# Computed substitutions in an 89-residue minibinder against a CARD domain-containing protein from *Capitella teleta*

The target was a CARD domain-containing protein from *Capitella teleta*.

Target sequence: MALLSEQRKQILTENRVELVETIELHGLWDYLRSHKIVTEQDVARIKLNRTSHEQIGKLLDHLAKRTESDFEAFCECLIATDQGHIATDILCYRTYSAQSPSNKDTCTYRKKKHEKYSFNY

Starting binder sequence: NELEDLLEALRSRLHRLRKNREHNIRQIRKYTRLLKAALRSGGPSAESDAEEYREQVIFTIARLIRVTAKIAIAKAAIRIVEELIRLQQ

The two are predicted to dock like this:
């Protein structure tokens, strides 16, 4: 029931460009629905946007207003659709099986990296 | 030291781009297998399934091209930054 932390909201904001470039929506919608992260009405509203980039952006906006539990479920949906690298490396999600502290060394959350050296376009 | 920070960021980005490239390769292989299976089955949904899988192969090829270009750019940027660091020494 806890709302999304400011740290995770910041992760979504600072990594928005890379997230919209990298996330693949095909096959993801069914998982998002089954985990109740989005309703049918949410999906319909988001799909009004013409491009996948815009749709991903609206999905991230939706996630920013949701709970910590929904964020974690979203990461599990990425893992289930062979997008676990996005969850671990961009969203900094640590699964139970990923017990190595070195995984956070690949995380892009570090503010210095995003402010100086964004290579996305 | 600013150049060293930039180099670390570029190497981290290149690592993430390579993972995404591997994902796209796996997706192309997956949808190609599904397409072949749909065409062989001839079942009641075979044409609809084949069209969906064909569209996904095409979309994923486009994504693969884009990520491959970004990898090439990141590699070139890394070489330039490495040379700039060497010239400072």
């Amino acid at each position: 029931m806890a709302l999304l932390s400011e740290q995770r909201k910041q992760i979504l904001t600072e990594n928005r460009v890379e997230l919209v470039e990298t996330i693949e929506l095909h096959g993801l919608w069914d998982y998002l629905r089954s985990h109740k992260i989005v309703t049918e009405q949410d999906v319909a509203r988001i799909k009004l946007n013409r491009t996948s980039h815009e749709q991903i952006g609206k999905l991230l906006d939706h996630l920013a207003k949701r709970t910590e539990s929904d964020f974690e479920a979203f990461c599990e949906c990425l893992i289930a659709t062979d997008q676990g690298h996005i969850a671990t490396d961009i969203l900094c999600y640590r699964t139970y099986s990923a017990q190595s502290p070195s995984n956070k060394d690949t995380c892009t959350y570090r503010k210095k990296k995003h402010e100086k050296y964004s290579f996305n376009y | 030291n600013e150049l060293e920070d930039l180099l670390e960021a570029l190497r981290s980005r290149l690592h993430r781009l390579r993972k995404n490239r591997e994902h796209n390769i796996r997706q192309i292989r997956k949808y190609t297998r599904l397409l072949k299976a749909a065409l062989r089955s001839g079942g009641p949904s075979a044409e609809s399934d084949a069209e969906e899988y064909r569209e996904q192969v095409i979309f994923t090829i486009a994504r693969l091209i884009r990520v491959t270009a970004k990898i090439a750019i990141a590699k070139a940027a890394i070489r330039i930054v490495e040379e700039l660091i060497r010239l400072q020494q």

Structures and binding effects in this document are computational inferences; none was measured.

## 1. R63H

The first mutant changed Arg63, on the binder's second helix. In the starting design, this side chain hydrogen-bonded to the backbone of target Thr22 and lay against target Glu24.

The substitution was predicted to destabilize the complex strongly, and the starting design remained the running best. The mutant had no reliable modelled placement on the target, so its new contacts cannot be described. Histidine is shorter than arginine and usually less fully charged, which probably suited the acidic Glu24 less well.

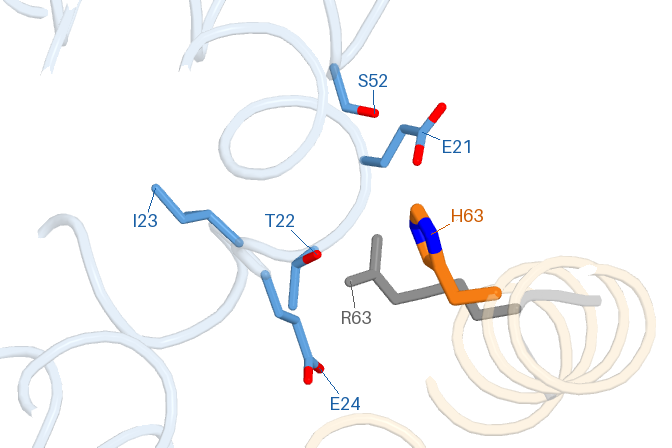
R63H laid onto the earlier design's pose, with the old side chain in gray, the new one in orange and target residues Glu21, Thr22, Ile23, Glu24 and Ser52 in blue. Each close-up shows one of several predicted models, with close polar atoms joined by dashes; the text counts only contacts that most of the models share.

## 2. Q27L

Gln27 sat on the binder's first helix, where its side chain hydrogen-bonded to target Glu24. The substitution put leucine there.

A large predicted destabilization followed, and the running best was unchanged. Again the model offered no trustworthy pose from which to read new contacts. A likely factor is that leucine's nonpolar side chain cannot hydrogen-bond to the charged glutamate.

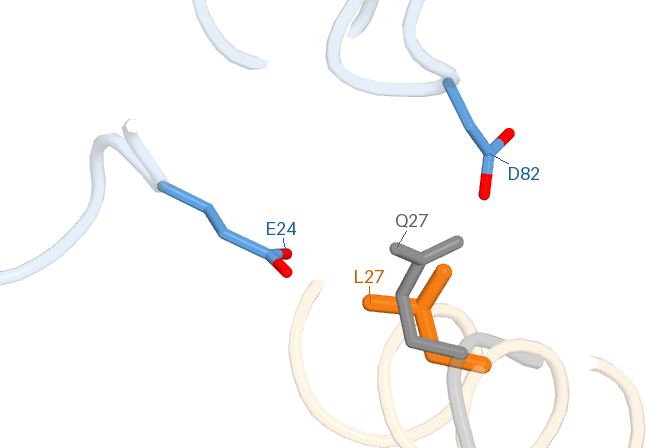
Q27L laid onto the earlier design's pose, beside target residues Glu24 and Asp82.

## 3. I73K

Ile73, on the binder's second helix, made only a glancing contact with target Tyr121. Here it became lysine.

The mutant was predicted to destabilize the complex, so the substitution was not kept. Lys73 found no lasting contact with the target. Elsewhere, binder residues Glu2, Asp5 and Leu6 lost their contacts with target Tyr117, while binder Glu52 came to rest on target His26. Exchanging a nonpolar side chain for a charged one may have been unfavorable, but the contacts do not show how it affected the distant Tyr117.

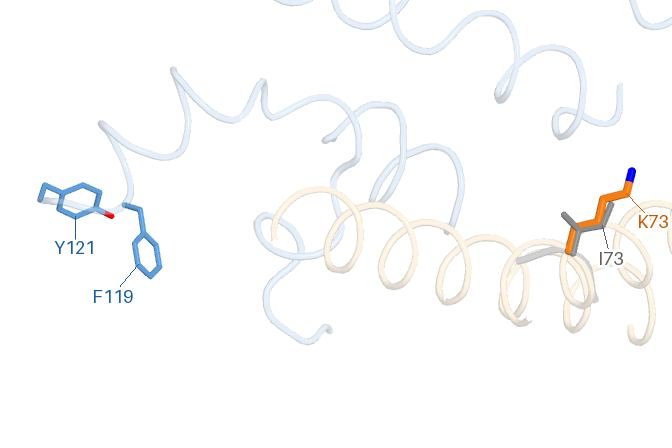
I73K, with target residues Phe119 and Tyr121.

## 4. T60H

Thr60, on the binder's second helix, had no steady contact with the target. This mutant replaced it with histidine.

The substitution was predicted to stabilize the complex and was carried forward in a new running best. His60 now lay against target Glu24, joined there by binder His23 and Phe59. Binder Arg63 gained a hydrogen bond to the backbone of target Glu21. In exchange, His23 lost its hydrogen bond to target Asp82, and Gln27 lost its own to Glu24. The larger, polar histidine probably helped by reaching an acidic residue that threonine had not touched.

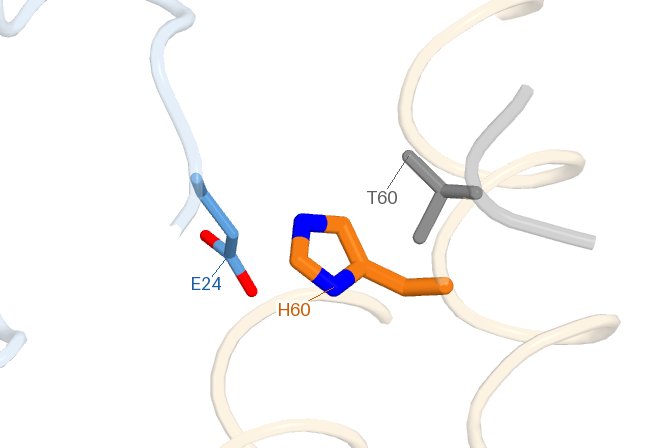
T60H, with target residue Glu24.

## 5. K19I + Y31W + Q56R

Three substitutions were combined. On the first helix, Lys19 grazed target His85 and Asp89, and Tyr31 grazed target His26. On the second helix, Gln56 packed against His26.

Together they were predicted to stabilize the complex, and all three were carried forward. Ile19 packed on His85, while Trp31 and Arg56 both packed on His26. Binder Arg13 also gained a hydrogen bond to the backbone of target Phe119, though His23 no longer packed on Glu24. The broader aromatic surface of tryptophan may have suited His26, but the mutant cannot show which substitution mattered most.

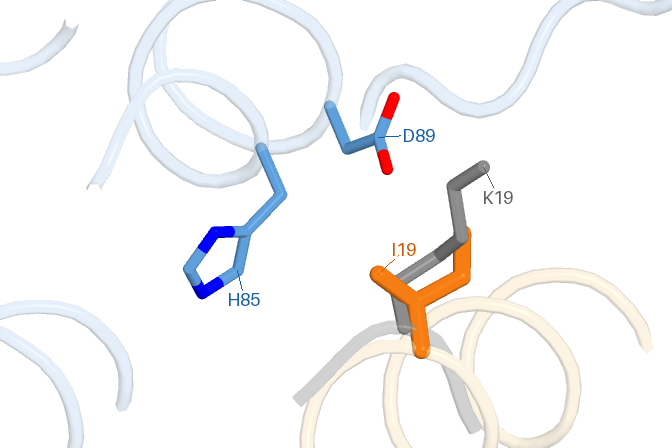
K19I, with target residues His85 and Asp89.

## 6. H23N

His23, on the binder's first helix, hydrogen-bonded to target Glu24 and packed on target Asp82 and His85. The substitution was asparagine.

This change was predicted to be strongly destabilizing, leaving the running best in place. Asn23 hydrogen-bonded to His85 but lost the other contacts. Binder Arg56 and His60 gained polar contacts with Glu24, whereas Arg63 lost its salt bridge and Phe59 its packing there. Asparagine is smaller and has no aromatic ring, so it probably filled this site less well.

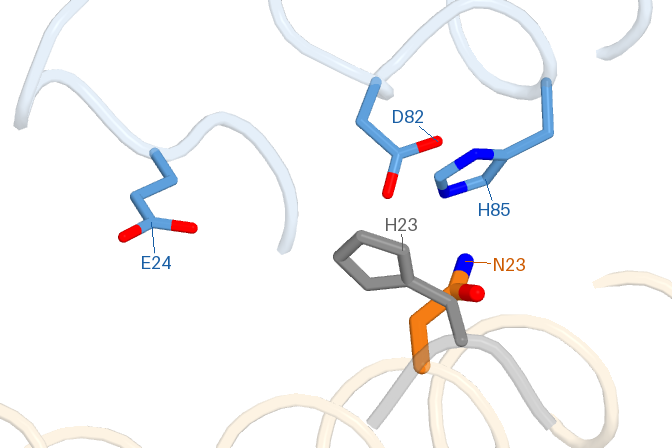
H23N, with target residues Glu24, Asp82 and His85.

## 7. D5Y + Q27L

Both positions were on the binder's first helix. Asp5 had no steady target contact in the running best, and Gln27 only grazed target Asp82.

The pair was predicted to destabilize the complex and was set aside. Tyr5 gained no steady contact, and Leu27 still only grazed Asp82. The recorded losses lay elsewhere: binder Leu10 and Arg13 lost contacts with target Phe119, and binder Arg63 lost its salt bridge with target Glu24. Contacts at the two substituted positions do not explain the result.

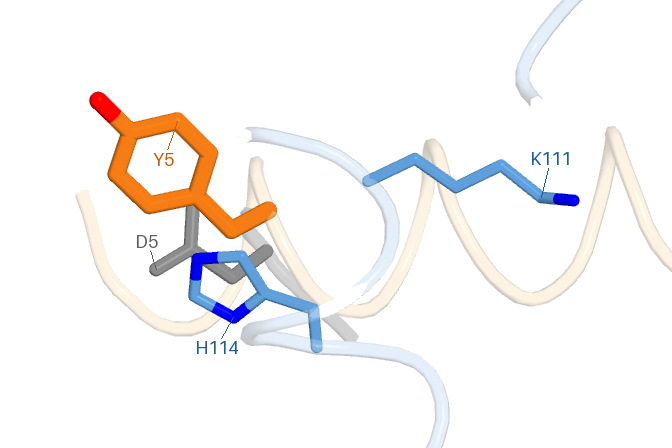
D5Y, with target residues Lys111 and His114.

## 8. L6I + L10V + R63L

Leu6 and Leu10, on the first helix, packed on target Phe119, and Leu6 also touched target Tyr117. On the second helix, Arg63 hydrogen-bonded to the backbone of target Glu21, Thr22 and Ile23, packed on Thr22 and formed a salt bridge with target Glu24.

The complex was predicted to be strongly destabilized, and the running best stood. No dependable pose emerged for the mutant. Leucine at position 63 could not replace arginine's charge or hydrogen bonds, a plausible contributor, although the three effects were not separated.

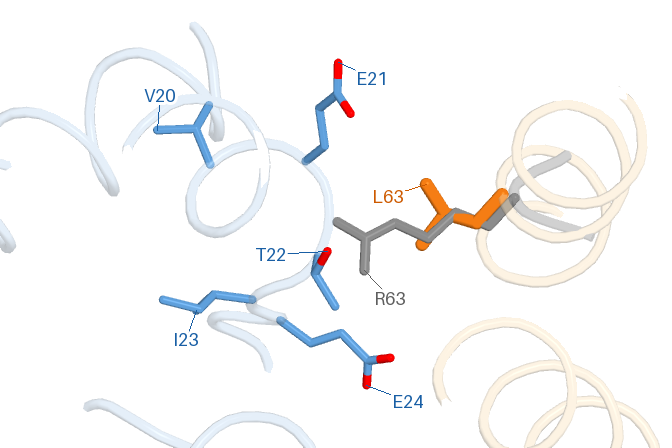
R63L laid onto the earlier design's pose, with target residues Val20, Glu21, Thr22, Ile23 and Glu24.

## 9. W31I + R63K

Trp31, on the first helix, packed on target His26. Arg63, on the second, held the same backbone hydrogen bonds and Glu24 salt bridge as before.

Combining these substitutions was predicted to destabilize the complex strongly; neither was retained. Ile31 made no steady contact, and Lys63 kept only a hydrogen bond to the backbone of target Glu21. Binder His23 gained packing on Glu24, and Arg56 a hydrogen bond to His26. Lysine retained the positive charge at position 63 but offered fewer hydrogen-bonding groups than arginine, which may have contributed alongside the lost tryptophan.

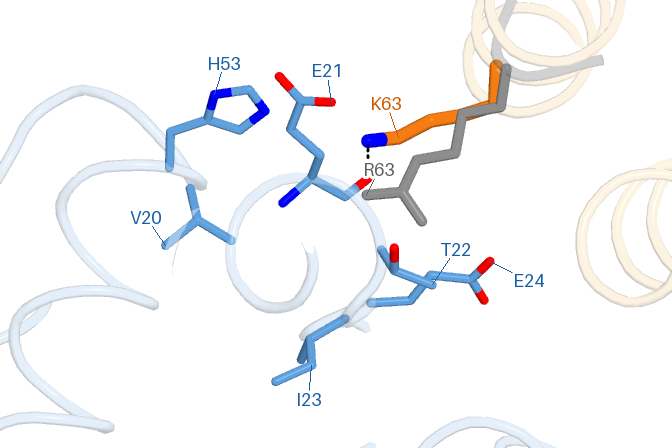
R63K, with target residues Val20, Glu21, Thr22, Ile23, Glu24 and His53.

## 10. S12F + N24Y

Ser12 and Asn24 were both on the binder's first helix. Ser12 brushed target Thr106, and Asn24 had no steady contact.

The pair was predicted to stabilize the complex, and both substitutions entered the running best. Phe12 packed on target Tyr109, while Tyr24 grazed target Thr22 and Glu24. Binder Arg16 gained hydrogen bonds to target Asn15 and the backbone of Asp89, plus packing on Ile90, but no longer packed on Asp89. Arg63 lost its hydrogen bond to the backbone of Ile23. Contact between two aromatic residues, Phe12 and Tyr109, may have helped, though the contribution of N24Y was not isolated.

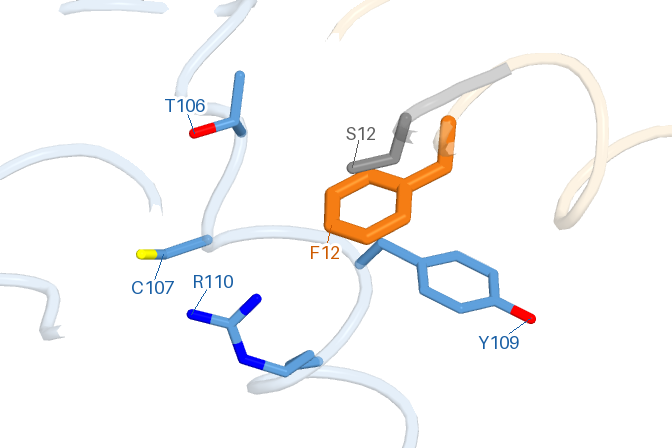
S12F, with target residues Thr106, Cys107, Tyr109 and Arg110.

## 11. E8M + R56K

Glu8, on the first helix, packed on target Tyr109. Arg56, on the second, formed a salt bridge with target Glu24 and packed on target His26.

A strong destabilization was predicted, so neither substitution was kept. Met8 made no steady contact. Lys56 packed on and hydrogen-bonded to His26 but lost the Glu24 salt bridge, and binder Trp31 lost its packing on His26. These losses fit the outcome, but do not apportion it between the substitutions.

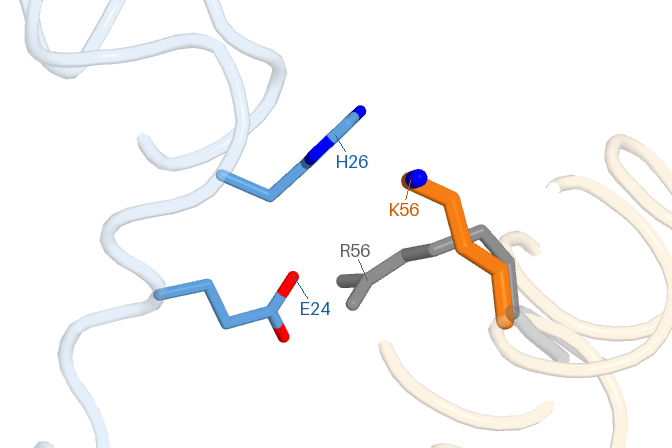
R56K, with target residues Glu24 and His26.

## 12. F12H + E52H

Phe12, on the first helix, packed on target Tyr109; Glu52, on the second, hydrogen-bonded to target His26.

The mutant was predicted to destabilize the complex, and the running best was retained. His12 still packed on Tyr109, and His52 kept the hydrogen bond while adding packing on His26. However, binder Arg56 lost its salt bridge with target Glu24. That lost charge pairing may have mattered, since the local contacts at both substituted positions survived.

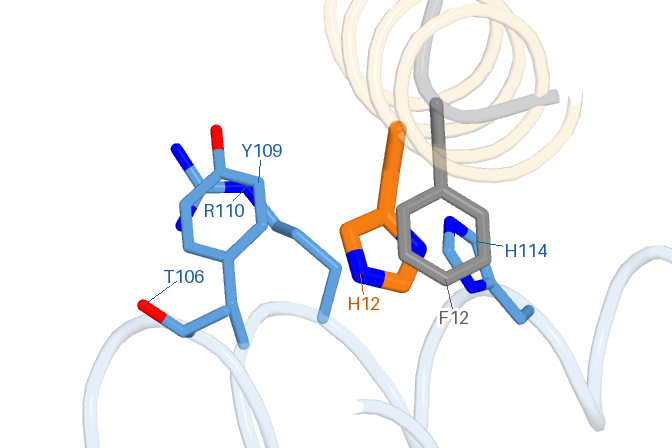
F12H, with target residues Thr106, Tyr109, Arg110 and His114.

## 13. A9V + N20D + R56K

On the first helix, Ala9 grazed target Tyr109, and Asn20 grazed target Glu18, Thr22 and His85. On the second, Arg56 paired with target Glu24 and packed on target His26.

The three substitutions together were predicted to be strongly destabilizing and were dropped. The mutant's position on the target could not be modelled reliably. Asp20 would have brought a negative charge near the like-charged Glu18, one possible cause among three changes.

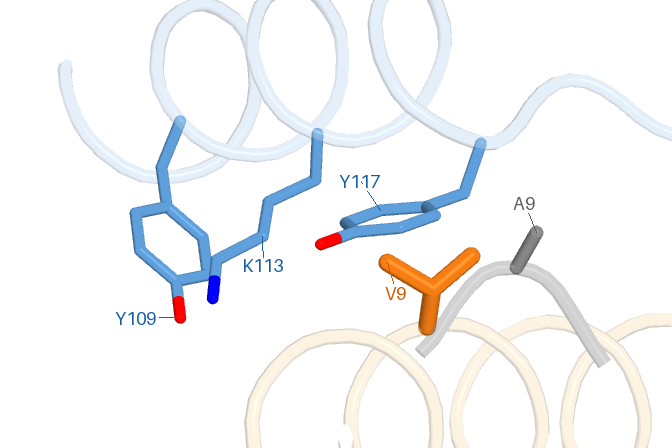
A9V, with target residues Tyr109, Lys113 and Tyr117.

## 14. R16K + F59R

Arg16, on the first helix, paired with target Glu18, hydrogen-bonded to target Asn15 and the backbone of Asp89, and packed on Glu18 and Ile90, despite lying near the like-charged target Arg110. Phe59, on the second helix, packed on target Glu24.

Computation predicted a large destabilization, and the running best did not change. There was no dependable pose to compare. Lysine has fewer hydrogen-bonding groups than arginine, which may have hurt at position 16; the share due to F59R is unknown.

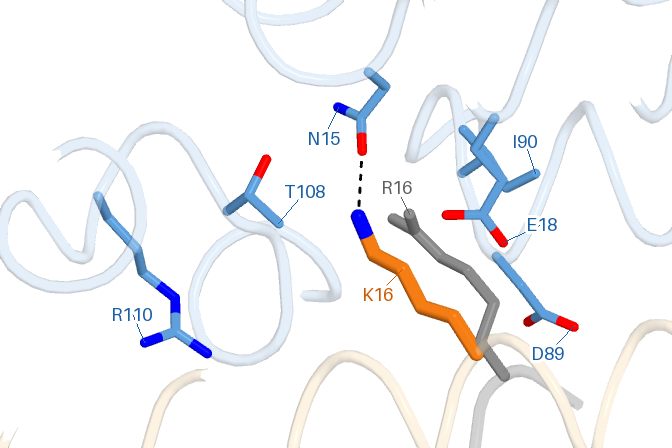
R16K, with target residues Asn15, Glu18, Asp89, Ile90, Thr108 and Arg110.

## 15. F12Y + H15N + R56N

Phe12 packed on target Tyr109, and His15, also on the first helix, had no steady contact. Arg56, on the second, paired with target Glu24 and packed on target His26.

This combination was predicted to destabilize the complex strongly and was not carried forward. Tyr12 shifted to target Arg110 and His114, Asn15 remained without steady contact, and Asn56 merely grazed His26. Binder Arg16 exchanged its contacts with Asn15 and Ile90 of the target for packing and a salt bridge with Asp89. Uncharged asparagine could not maintain the salt bridge to Glu24, a likely part of the loss.

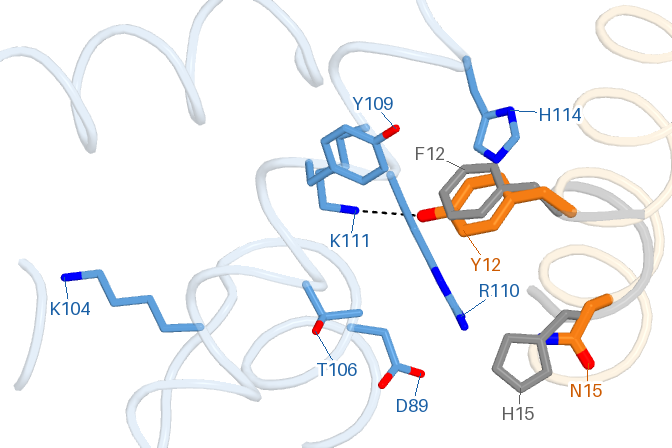
F12Y and H15N, with target residues Asp89, Lys104, Thr106, Tyr109, Arg110, Lys111 and His114.

## 16. H15R

His15, on the binder's first helix, had no steady target contact. The substitution introduced arginine.

The complex was predicted to be essentially unaffected, and the running best kept His15. Arg15 only grazed target Thr106. Binder Asp5 gained a salt bridge with target Lys116, and binder Arg16 packed on target Arg110. The weak contact before and after is consistent with a position of little influence.

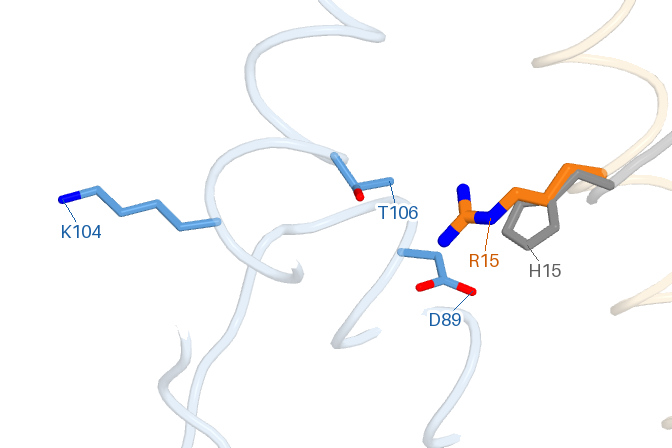
H15R, with target residues Asp89, Lys104 and Thr106.

## 17. E52Q + F59V

Both residues were on the binder's second helix. Glu52 hydrogen-bonded to target His26, and Phe59 packed on target Glu24.

The pair was predicted to destabilize the complex strongly, so neither substitution was adopted. Gln52 packed on His26 without the hydrogen bond, and Val59 lost steady contact. Valine's smaller, nonaromatic side chain probably covered less of the target, but the two effects were not separated.

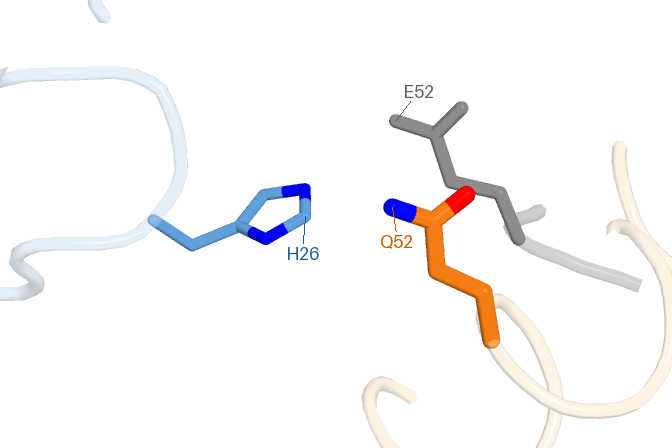
E52Q, with target residue His26.

The overall best was the S12F + N24Y mutant, which also carried T60H and K19I + Y31W + Q56R. It was predicted to be far more stable in complex than the starting design.

Final binder sequence: NELEDLLEALRFRLHRLRINREHYIRQIRKWTRLLKAALRSGGPSAESDAEEYRERVIFHIARLIRVTAKIAIAKAAIRIVEELIRLQQ

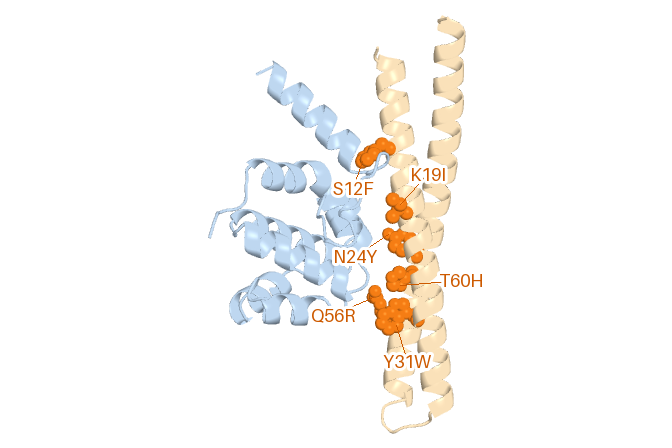
The whole final complex, with the target in pale blue, the binder in pale orange and the side chains that differ from the start as orange spheres.

## What this target favors in a binder

The predictions favored a polar, partly aromatic cluster around target Glu24 and His26. Arginine was preferred at binder position 63: histidine alone was strongly unfavorable, and leucine and lysine also failed in combinations. Histidine was favored at positions 23 and 60, each supported by a single-substitution mutant. Q27L was strongly unfavorable alone, which argues against leucine at position 27.

Other preferences are less certain because substitutions came together. Arginine at 56, tryptophan at 31, phenylalanine at 59 and glutamate at 52 all belonged to the best design, and mutants replacing them fared worse. Toward target Tyr109, phenylalanine at 12 was favored over the histidine and tyrosine combinations. Arginine at 16 linked target Asn15, Glu18 and Asp89. Ile19 and Tyr24 arrived in favorable groups, but their own contributions remain unknown.

The predictions advise against removing positive charge near Glu24, trimming the side chains that cover it, or placing lysine at position 73. Position 15 appeared tolerant, at least of arginine.